Client: The target is a sugar fermentation stimulation protein homolog from Bacillota: MRYGTVIPGRFVDRPNRFVAHVETAEGLQTVHVKNTGRCRELLLPGAAVYLERGTSPARKTAFDLIAVEKGERLINMDAQAPNKVFGEWVRGGGFLPGVMAVRPEFTYGESRLDFCLETPEGPCLVEVKGVTLEEGGAARFPDAPTERGVKHIRELQRAAEAGLGAVLFFVVQMEGIRSVAPNDETHPAFGAALREAAERGVRVCAWDCAVTPESIAIRRPVPVIL

The starting nanobody, numbered sequentially, is: QVKLEESGGGSVQAGGSLRLSCAASGHISNILKVGWFRQVPGKEREGVARINSRAGGTWYADSVRDRFTISQDNAKNTVYLQMNSLKLEDTAIYYCTLLQLVSLVVNPNEDVWGQGTQVTVSS

Predicted structure:
Amino acid sequence: MRYGTVIPGRFVDRPNRFVAHVETAEGLQTVHVKNTGRCRELLLPGAAVYLERGTSPARKTAFDLIAVEKGERLINMDAQAPNKVFGEWVRGGGFLPGVMAVRPEFTYGESRLDFCLETPEGPCLVEVKGVTLEEGGAARFPDAPTERGVKHIRELQRAAEAGLGAVLFFVVQMEGIRSVAPNDETHPAFGAALREAAERGVRVCAWDCAVTPESIAIRRPVPVIL
Amino acid sequence: QVKLEESGGGSVQAGGSLRLSCAASGHISNILKVGWFRQVPGKEREGVARINSRAGGTWYADSVRDRFTISQDNAKNTVYLQMNSLKLEDTAIYYCTLLQLVSLVVNPNEDVWGQGTQVTVSS
Repeated sequence: MRYGTVIPGRFVDRPNRFVAHVETAEGLQTVHVKNTGRCRELLLPGAAVYLERGTSPARKTAFDLIAVEKGERLINMDAQAPNKVFGEWVRGGGFLPGVMAVRPEFTYGESRLDFCLETPEGPCLVEVKGVTLEEGGAARFPDAPTERGVKHIRELQRAAEAGLGAVLFFVVQMEGIRSVAPNDETHPAFGAALREAAERGVRVCAWDCAVTPESIAIRRPVPVIL
Repeated sequence: QVKLEESGGGSVQAGGSLRLSCAASGHISNILKVGWFRQVPGKEREGVARINSRAGGTWYADSVRDRFTISQDNAKNTVYLQMNSLKLEDTAIYYCTLLQLVSLVVNPNEDVWGQGTQVTVSS
């Protein structure tokens, strides 16, 4: 996917999870943060950030904060990007061969999963998780406890047990990560649920992304360590 | 390494029955799913039936629902496809597949495929 008009800035502070203050060539801006996660390791004072200019006249903020530099790595932190890049990639023939339809926001049981893929071998349910937390090239998910994430894993497991295709797909929103693992320190229930789901027939995949200030796209598979 | 061996293929008249078998041998890990695919030459491969080895849930393609039955014998590491009321359009090469848990590292699941067995339905 590509962003519209993107400008650079320097992160000042984040008064709450919805907005940040960013110094730009157009002065100090109050911007929308497109990620409600903690992001403590990313949004540090003086960090180089990238802002997409909003186009809707109803907006109260002129910009969305979409990416941040961490060391030599550029990290996309747009929480909506993972589903968009996954959908684009699959519609372009990525992930699985012979996909006949891509159905976003698919209701299964009591949950809305990110996708149902119609394949020659039947329906394949997919839940997408965006990954922005890394340390030393090792990525982990989640960055905060997620009961919703655990519920989605359990729905995927029920689908797999019923004989459907079921996938948990990590979109690593940066390039060059050597592994993805569940963050057992932050949320041990997520890791436990994911391991059980894998033993019951849920596939667990991870791919990194090529990231620029103006774009993000699926790039290469990344090892998953459960 | 795991080897899959299909048997039970052959020729049958329309309305007849066949039973395909798929035996797994070698270094078998934790089997998660077993299934059958078929391919008509010049066409894309399509799924026929699957069974979840742990929970027993089944899936069937609409074209075979109520005519075909997948089952498994875990003691023999064998899966079966009972094909009843066979039609001309069921003529294809039938492949068995399995999905197993190999490790908890990088693509912990492994898809294994058999070499295929021919099923021919005539009028």

Consultant: All structures and outcomes here are computed, not measured, with binding changes reflecting how a structure prediction model rates each variant's interface.

Client: What happens with aspartate in place of the binder's Asn30, in CDR1, and leucine in place of Arg50, in CDR2?

Consultant: Predicted binding is sharply reduced, and the model cannot place the nanobody reliably. Asn30 has no stable contact, whereas Arg50 hydrogen-bonds to the backbone of the target's Glu121 and Gly163. Leucine cannot do that, though either mutation could be responsible.

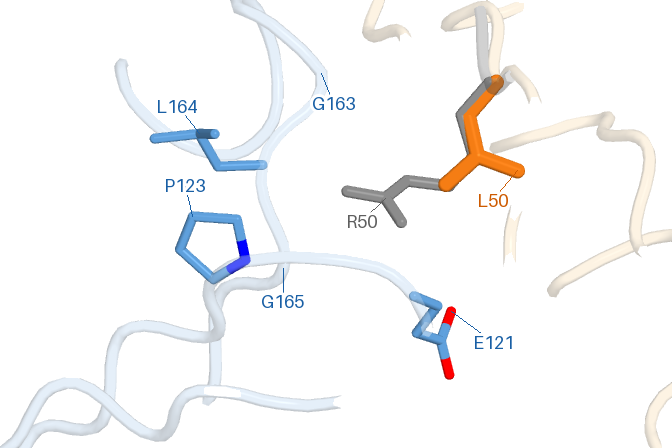
Leucine in place of Arg50, overlaid on the reference pose near Glu121 and Gly163, with the old side chain gray, the new orange and target residues blue. Each close-up shows one of several predicted models, with close polar atoms joined by dashes; the discussion ignores those that don't recur across predictions.

Client: And isoleucine in place of both Arg50 and Arg54, in CDR2?

Consultant: This design is far inferior by the score, with no dependable binding pose. Arg54 hydrogen-bonds to the backbone of the target's Glu199, so both mutations remove side-chain hydrogen-bond donors.

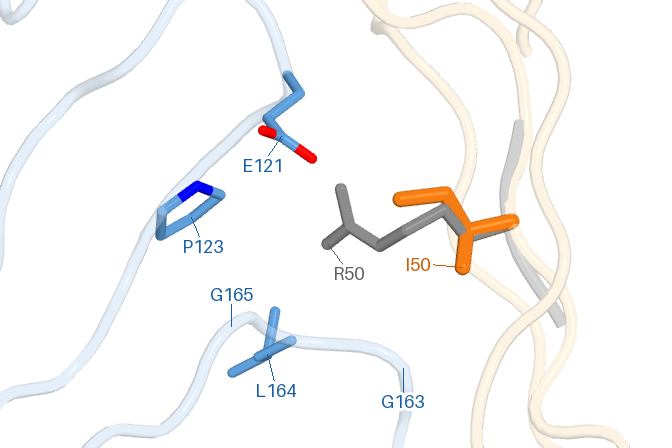
Isoleucine in place of Arg50, overlaid on the reference pose near Glu121 and Gly163.

Client: What about only isoleucine in place of Arg54?

Consultant: That alone brings a large predicted loss and an uncertain pose. It removes a positive charge close to the target's Arg200, but a branched hydrophobic residue apparently suits this polar spot poorly.

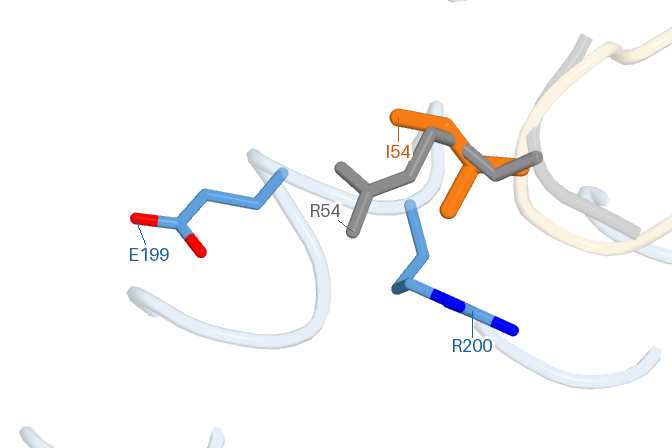
Isoleucine in place of Arg54, overlaid on the reference pose beside Glu199 and Arg200.

Client: How about arginine in place of Leu32, in CDR1, with leucine in place of Asp111, in CDR3?

Consultant: The pair is expected to reduce affinity greatly, and no trustworthy pose emerges. Leu32 rests against the target's Glu199 and Gly201, where arginine may fit badly. Leucine also cannot keep Asp111's salt bridge to the target's Arg203.

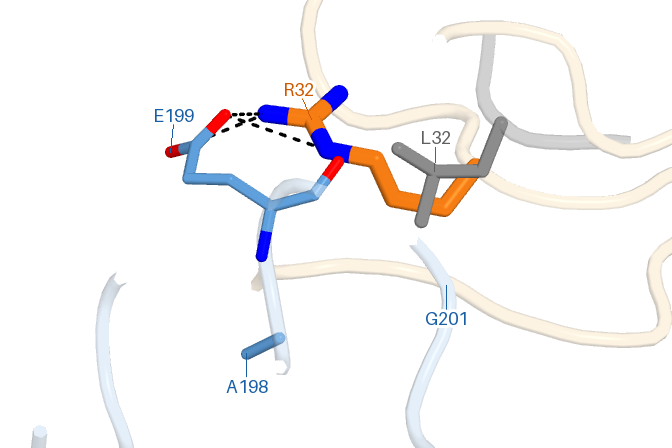
Arginine in place of Leu32, with Ala198, Glu199 and Gly201.

Client: What does lysine in place of Arg54 do?

Consultant: It is predicted to improve binding greatly, and becomes the reference. Lys54 gives up the hydrogen bond to Glu199 and lies along the target's Arg200. Since the charge is unchanged and isoleucine fares badly, I infer that a slender, flexible, polar side chain fits best. Elsewhere, the binder's Val106 shifts from the target's Pro223 to Val204 and Leu226, and Asp111's salt bridge disappears.

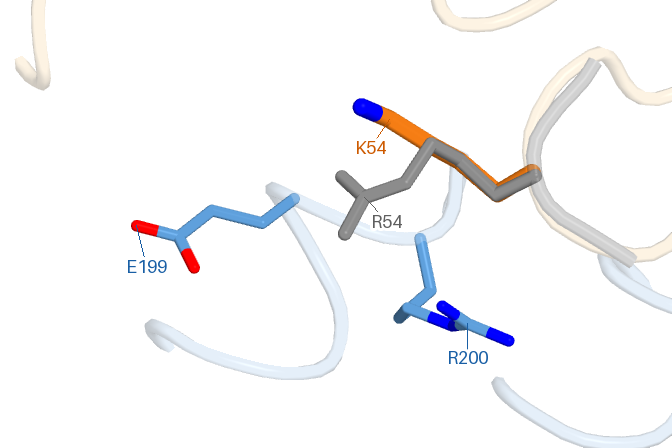
Lysine in place of Arg54, with Glu199 and Arg200.

Client: And arginine in place of Leu99, in CDR3?

Consultant: The predicted gain is large, so the reference now carries Lys54 and Arg99. Leu99 has no persistent contact in the Lys54 design, while arginine reaches the backbone of the target's Gly201 and hydrogen-bonds to it, probably anchoring the loop. The binder's Lys33 also gains a salt bridge to the target's Glu121, although Asn52 and Val106 lose some packing.

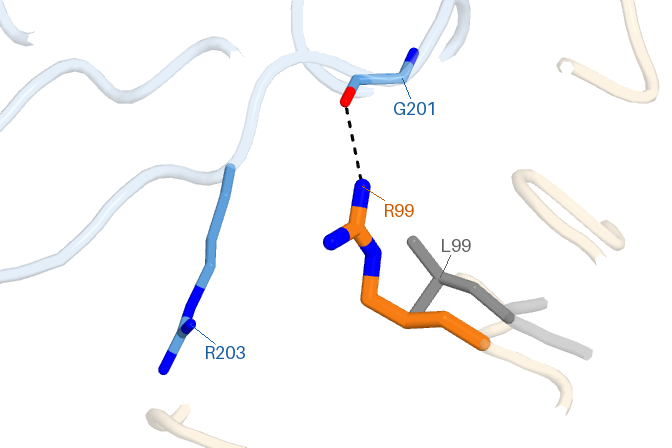
Arginine in place of Leu99, with Gly201 and Arg203.

Client: What about leucine in place of Gly57, in CDR2, and glutamate in place of Arg99?

Consultant: Predicted binding falls steeply, leaving the pose unresolved. Gly57 makes a backbone hydrogen bond with the target's Glu161, a close approach that a side chain might crowd. Glutamate cannot donate Arg99's bond to Gly201. Either could explain it.

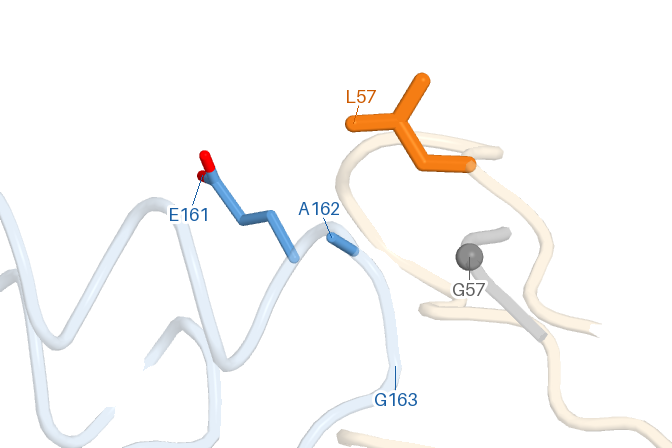
Leucine in place of Gly57, with Glu161, Ala162 and Gly163.

Client: And proline in place of Gly57, with threonine in place of Asn109, in CDR3?

Consultant: These are predicted to impair binding severely, and the model settles on no reliable pose. Asn109 only grazes the target's Arg203. Proline restricts the backbone and lacks an amide hydrogen, so disrupted pairing with Glu161 is the likelier cause, though it is not isolated.

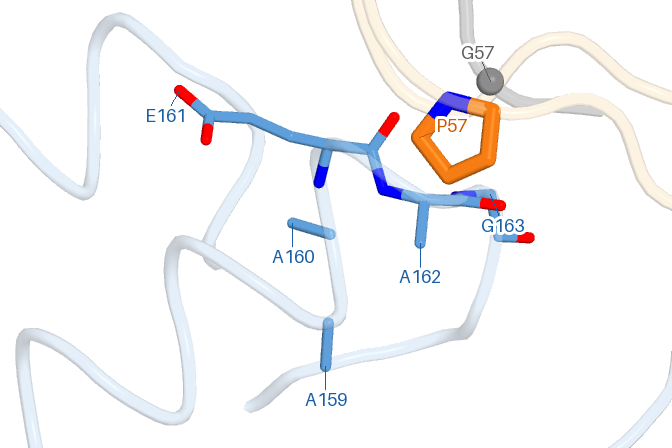
Proline in place of Gly57, overlaid on the reference pose near Ala160 and Glu161.

Client: How does tyrosine in place of Leu32 fare, with serine in place of Leu104, in CDR3?

Consultant: It is much inferior by the score. Tyr32 still touches the target's Gly201 but no longer Glu199, while Ser104 retains leucine's backbone bond to the target's Leu226. Arg99's hydrogen bond and Arg50's packing also go. The bulky ring may unsettle the fit, but serine could contribute too.

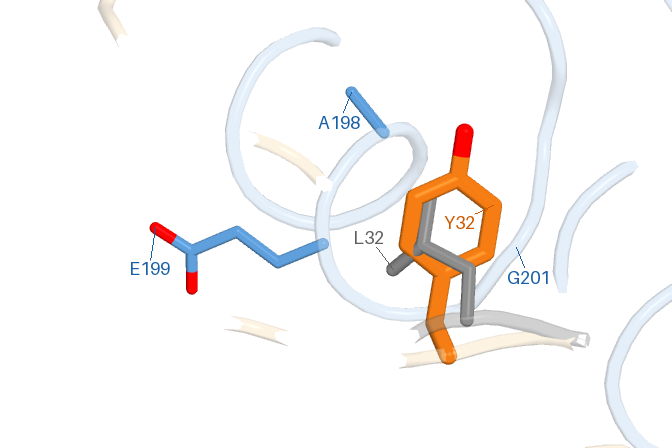
Tyrosine in place of Leu32, with Ala198, Glu199 and Gly201.

Client: What about isoleucine in place of Val106, in CDR3?

Consultant: Predicted binding is essentially unchanged, and the reference keeps valine. Both residues make a backbone bond with the target's Val224 and pack against Leu226, so the extra carbon seems to add little.

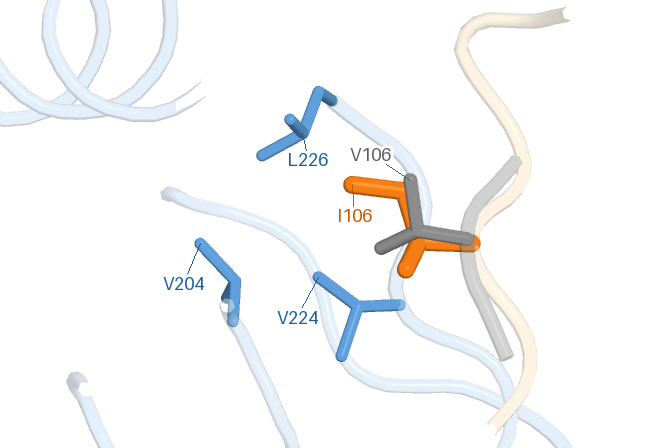
Isoleucine in place of Val106, with Val204, Val224 and Leu226.

Client: And tyrosine in place of Pro108, with glutamate in place of Asp111, both in CDR3?

Consultant: Together they are expected to enhance affinity, and both join the reference. Their own contacts do not explain it: Tyr108 loses proline's packing on the target's Pro221, and Glu111 only brushes Arg203. The benefit may be indirect. Leu104 and Val106 lose their backbone bonds, while Asn52, Trp59 and Arg99 gain packing on the target's Glu161, Pro123 and Arg203, respectively.

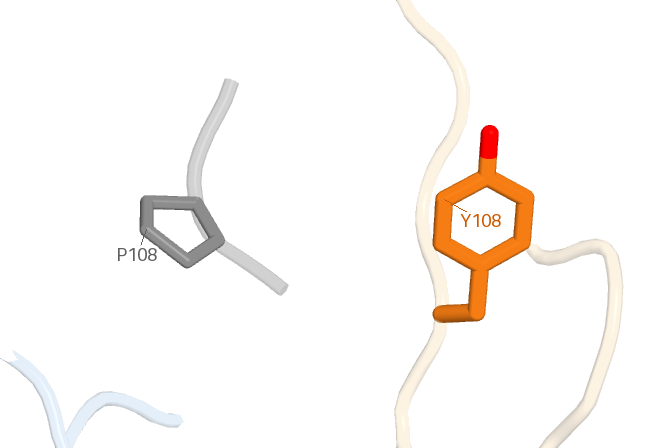
Tyrosine in place of Pro108, with the old binder overlaid on the new pose and no target residue near enough to draw.

Client: What comes of histidine in place of Leu32 and proline in place of Arg50?

Consultant: Predicted binding is reduced. His32 keeps contact with the target's Gly201 but loses Glu199. Pro50 has neither arginine's hydrogen bond to the target's Gly163 nor its packing on Leu164. Lys33's salt bridge and Arg99's contacts vanish too, suggesting a wider loosening that I cannot assign to one mutation.

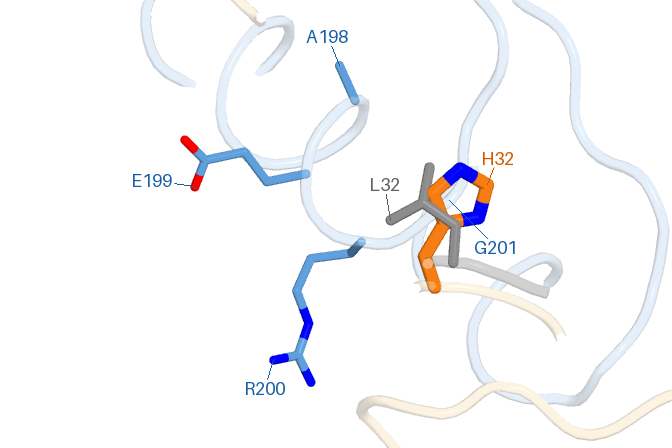
Histidine in place of Leu32, with Glu199, Arg200 and Gly201.

Client: And isoleucine in place of Trp59, in CDR2?

Consultant: This single mutation gives a large predicted loss and no credible pose. Tryptophan's broad ring covers the target's Glu121, Gly122 and Pro123, a stretch that isoleucine is probably too small to span.

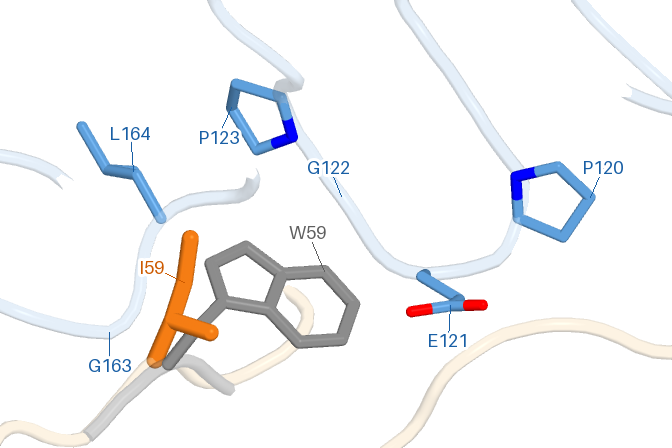
Isoleucine in place of Trp59, with Glu121, Gly122 and Pro123.

Client: What about aspartate in place of Thr58, in CDR2, and glutamate in place of Leu101, in CDR3?

Consultant: The design is expected to reduce affinity substantially. Residue 58 just skims the target's Ala162 and Gly163 either way. Leu101 packs against the target's Glu199, whereas glutamate hardly reaches it, possibly through charge repulsion. Leu32 and Leu104 also lose packing nearby.

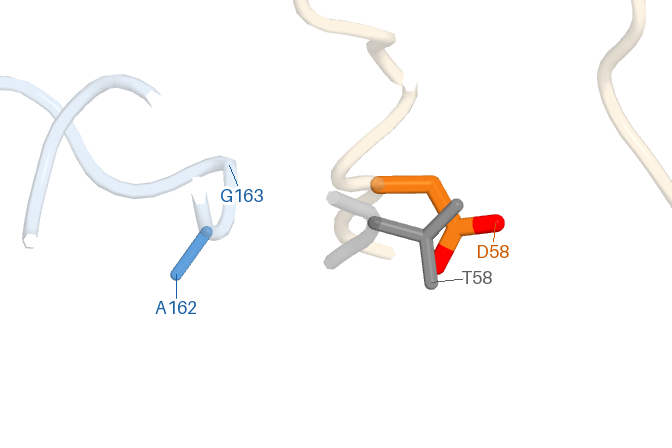
Aspartate in place of Thr58, with Ala162 and Gly163.

Client: Which design is best overall?

Consultant: The one with Lys54, Arg99, Tyr108 and Glu111, which is far superior to the start by the score and has a confidently predicted interface: QVKLEESGGGSVQAGGSLRLSCAASGHISNILKVGWFRQVPGKEREGVARINSKAGGTWYADSVRDRFTISQDNAKNTVYLQMNSLKLEDTAIYYCTLRQLVSLVVNYNEEVWGQGTQVTVSS

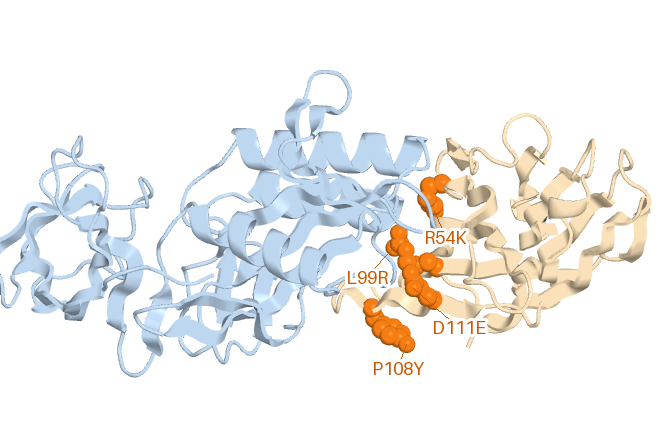
The final complex, with the target pale blue, the binder pale orange and mutated side chains as orange spheres.

Client: What does this target want from a binder?

Consultant: The predictions favor hydrogen bonds to its exposed backbone, supported by close packing. Single mutations give the clearest evidence: lysine at binder position 54 against Arg200, arginine at 99 reaching Gly201, and tryptophan at 59 over Glu121 to Pro123.

Paired mutations suggest keeping the binder's Arg50 as a donor to Gly163, Gly57 small beside Glu161, and Leu32 and Leu101 against Glu199. In the final model, the binder's Lys33 pairs with Glu121, Asn52 bonds to Ala160 and Arg200, and Leu104, Val105 and Asn107 hold the target's C-terminal Leu226. Tyr108 and Glu111 are supported only as a pair.

The predictions argue against isoleucine at 54 or 59 and, less firmly, against hydrophobic replacements at 50, leucine or proline at 57, rings or arginine at 32, and acidic residues at 99 or 101.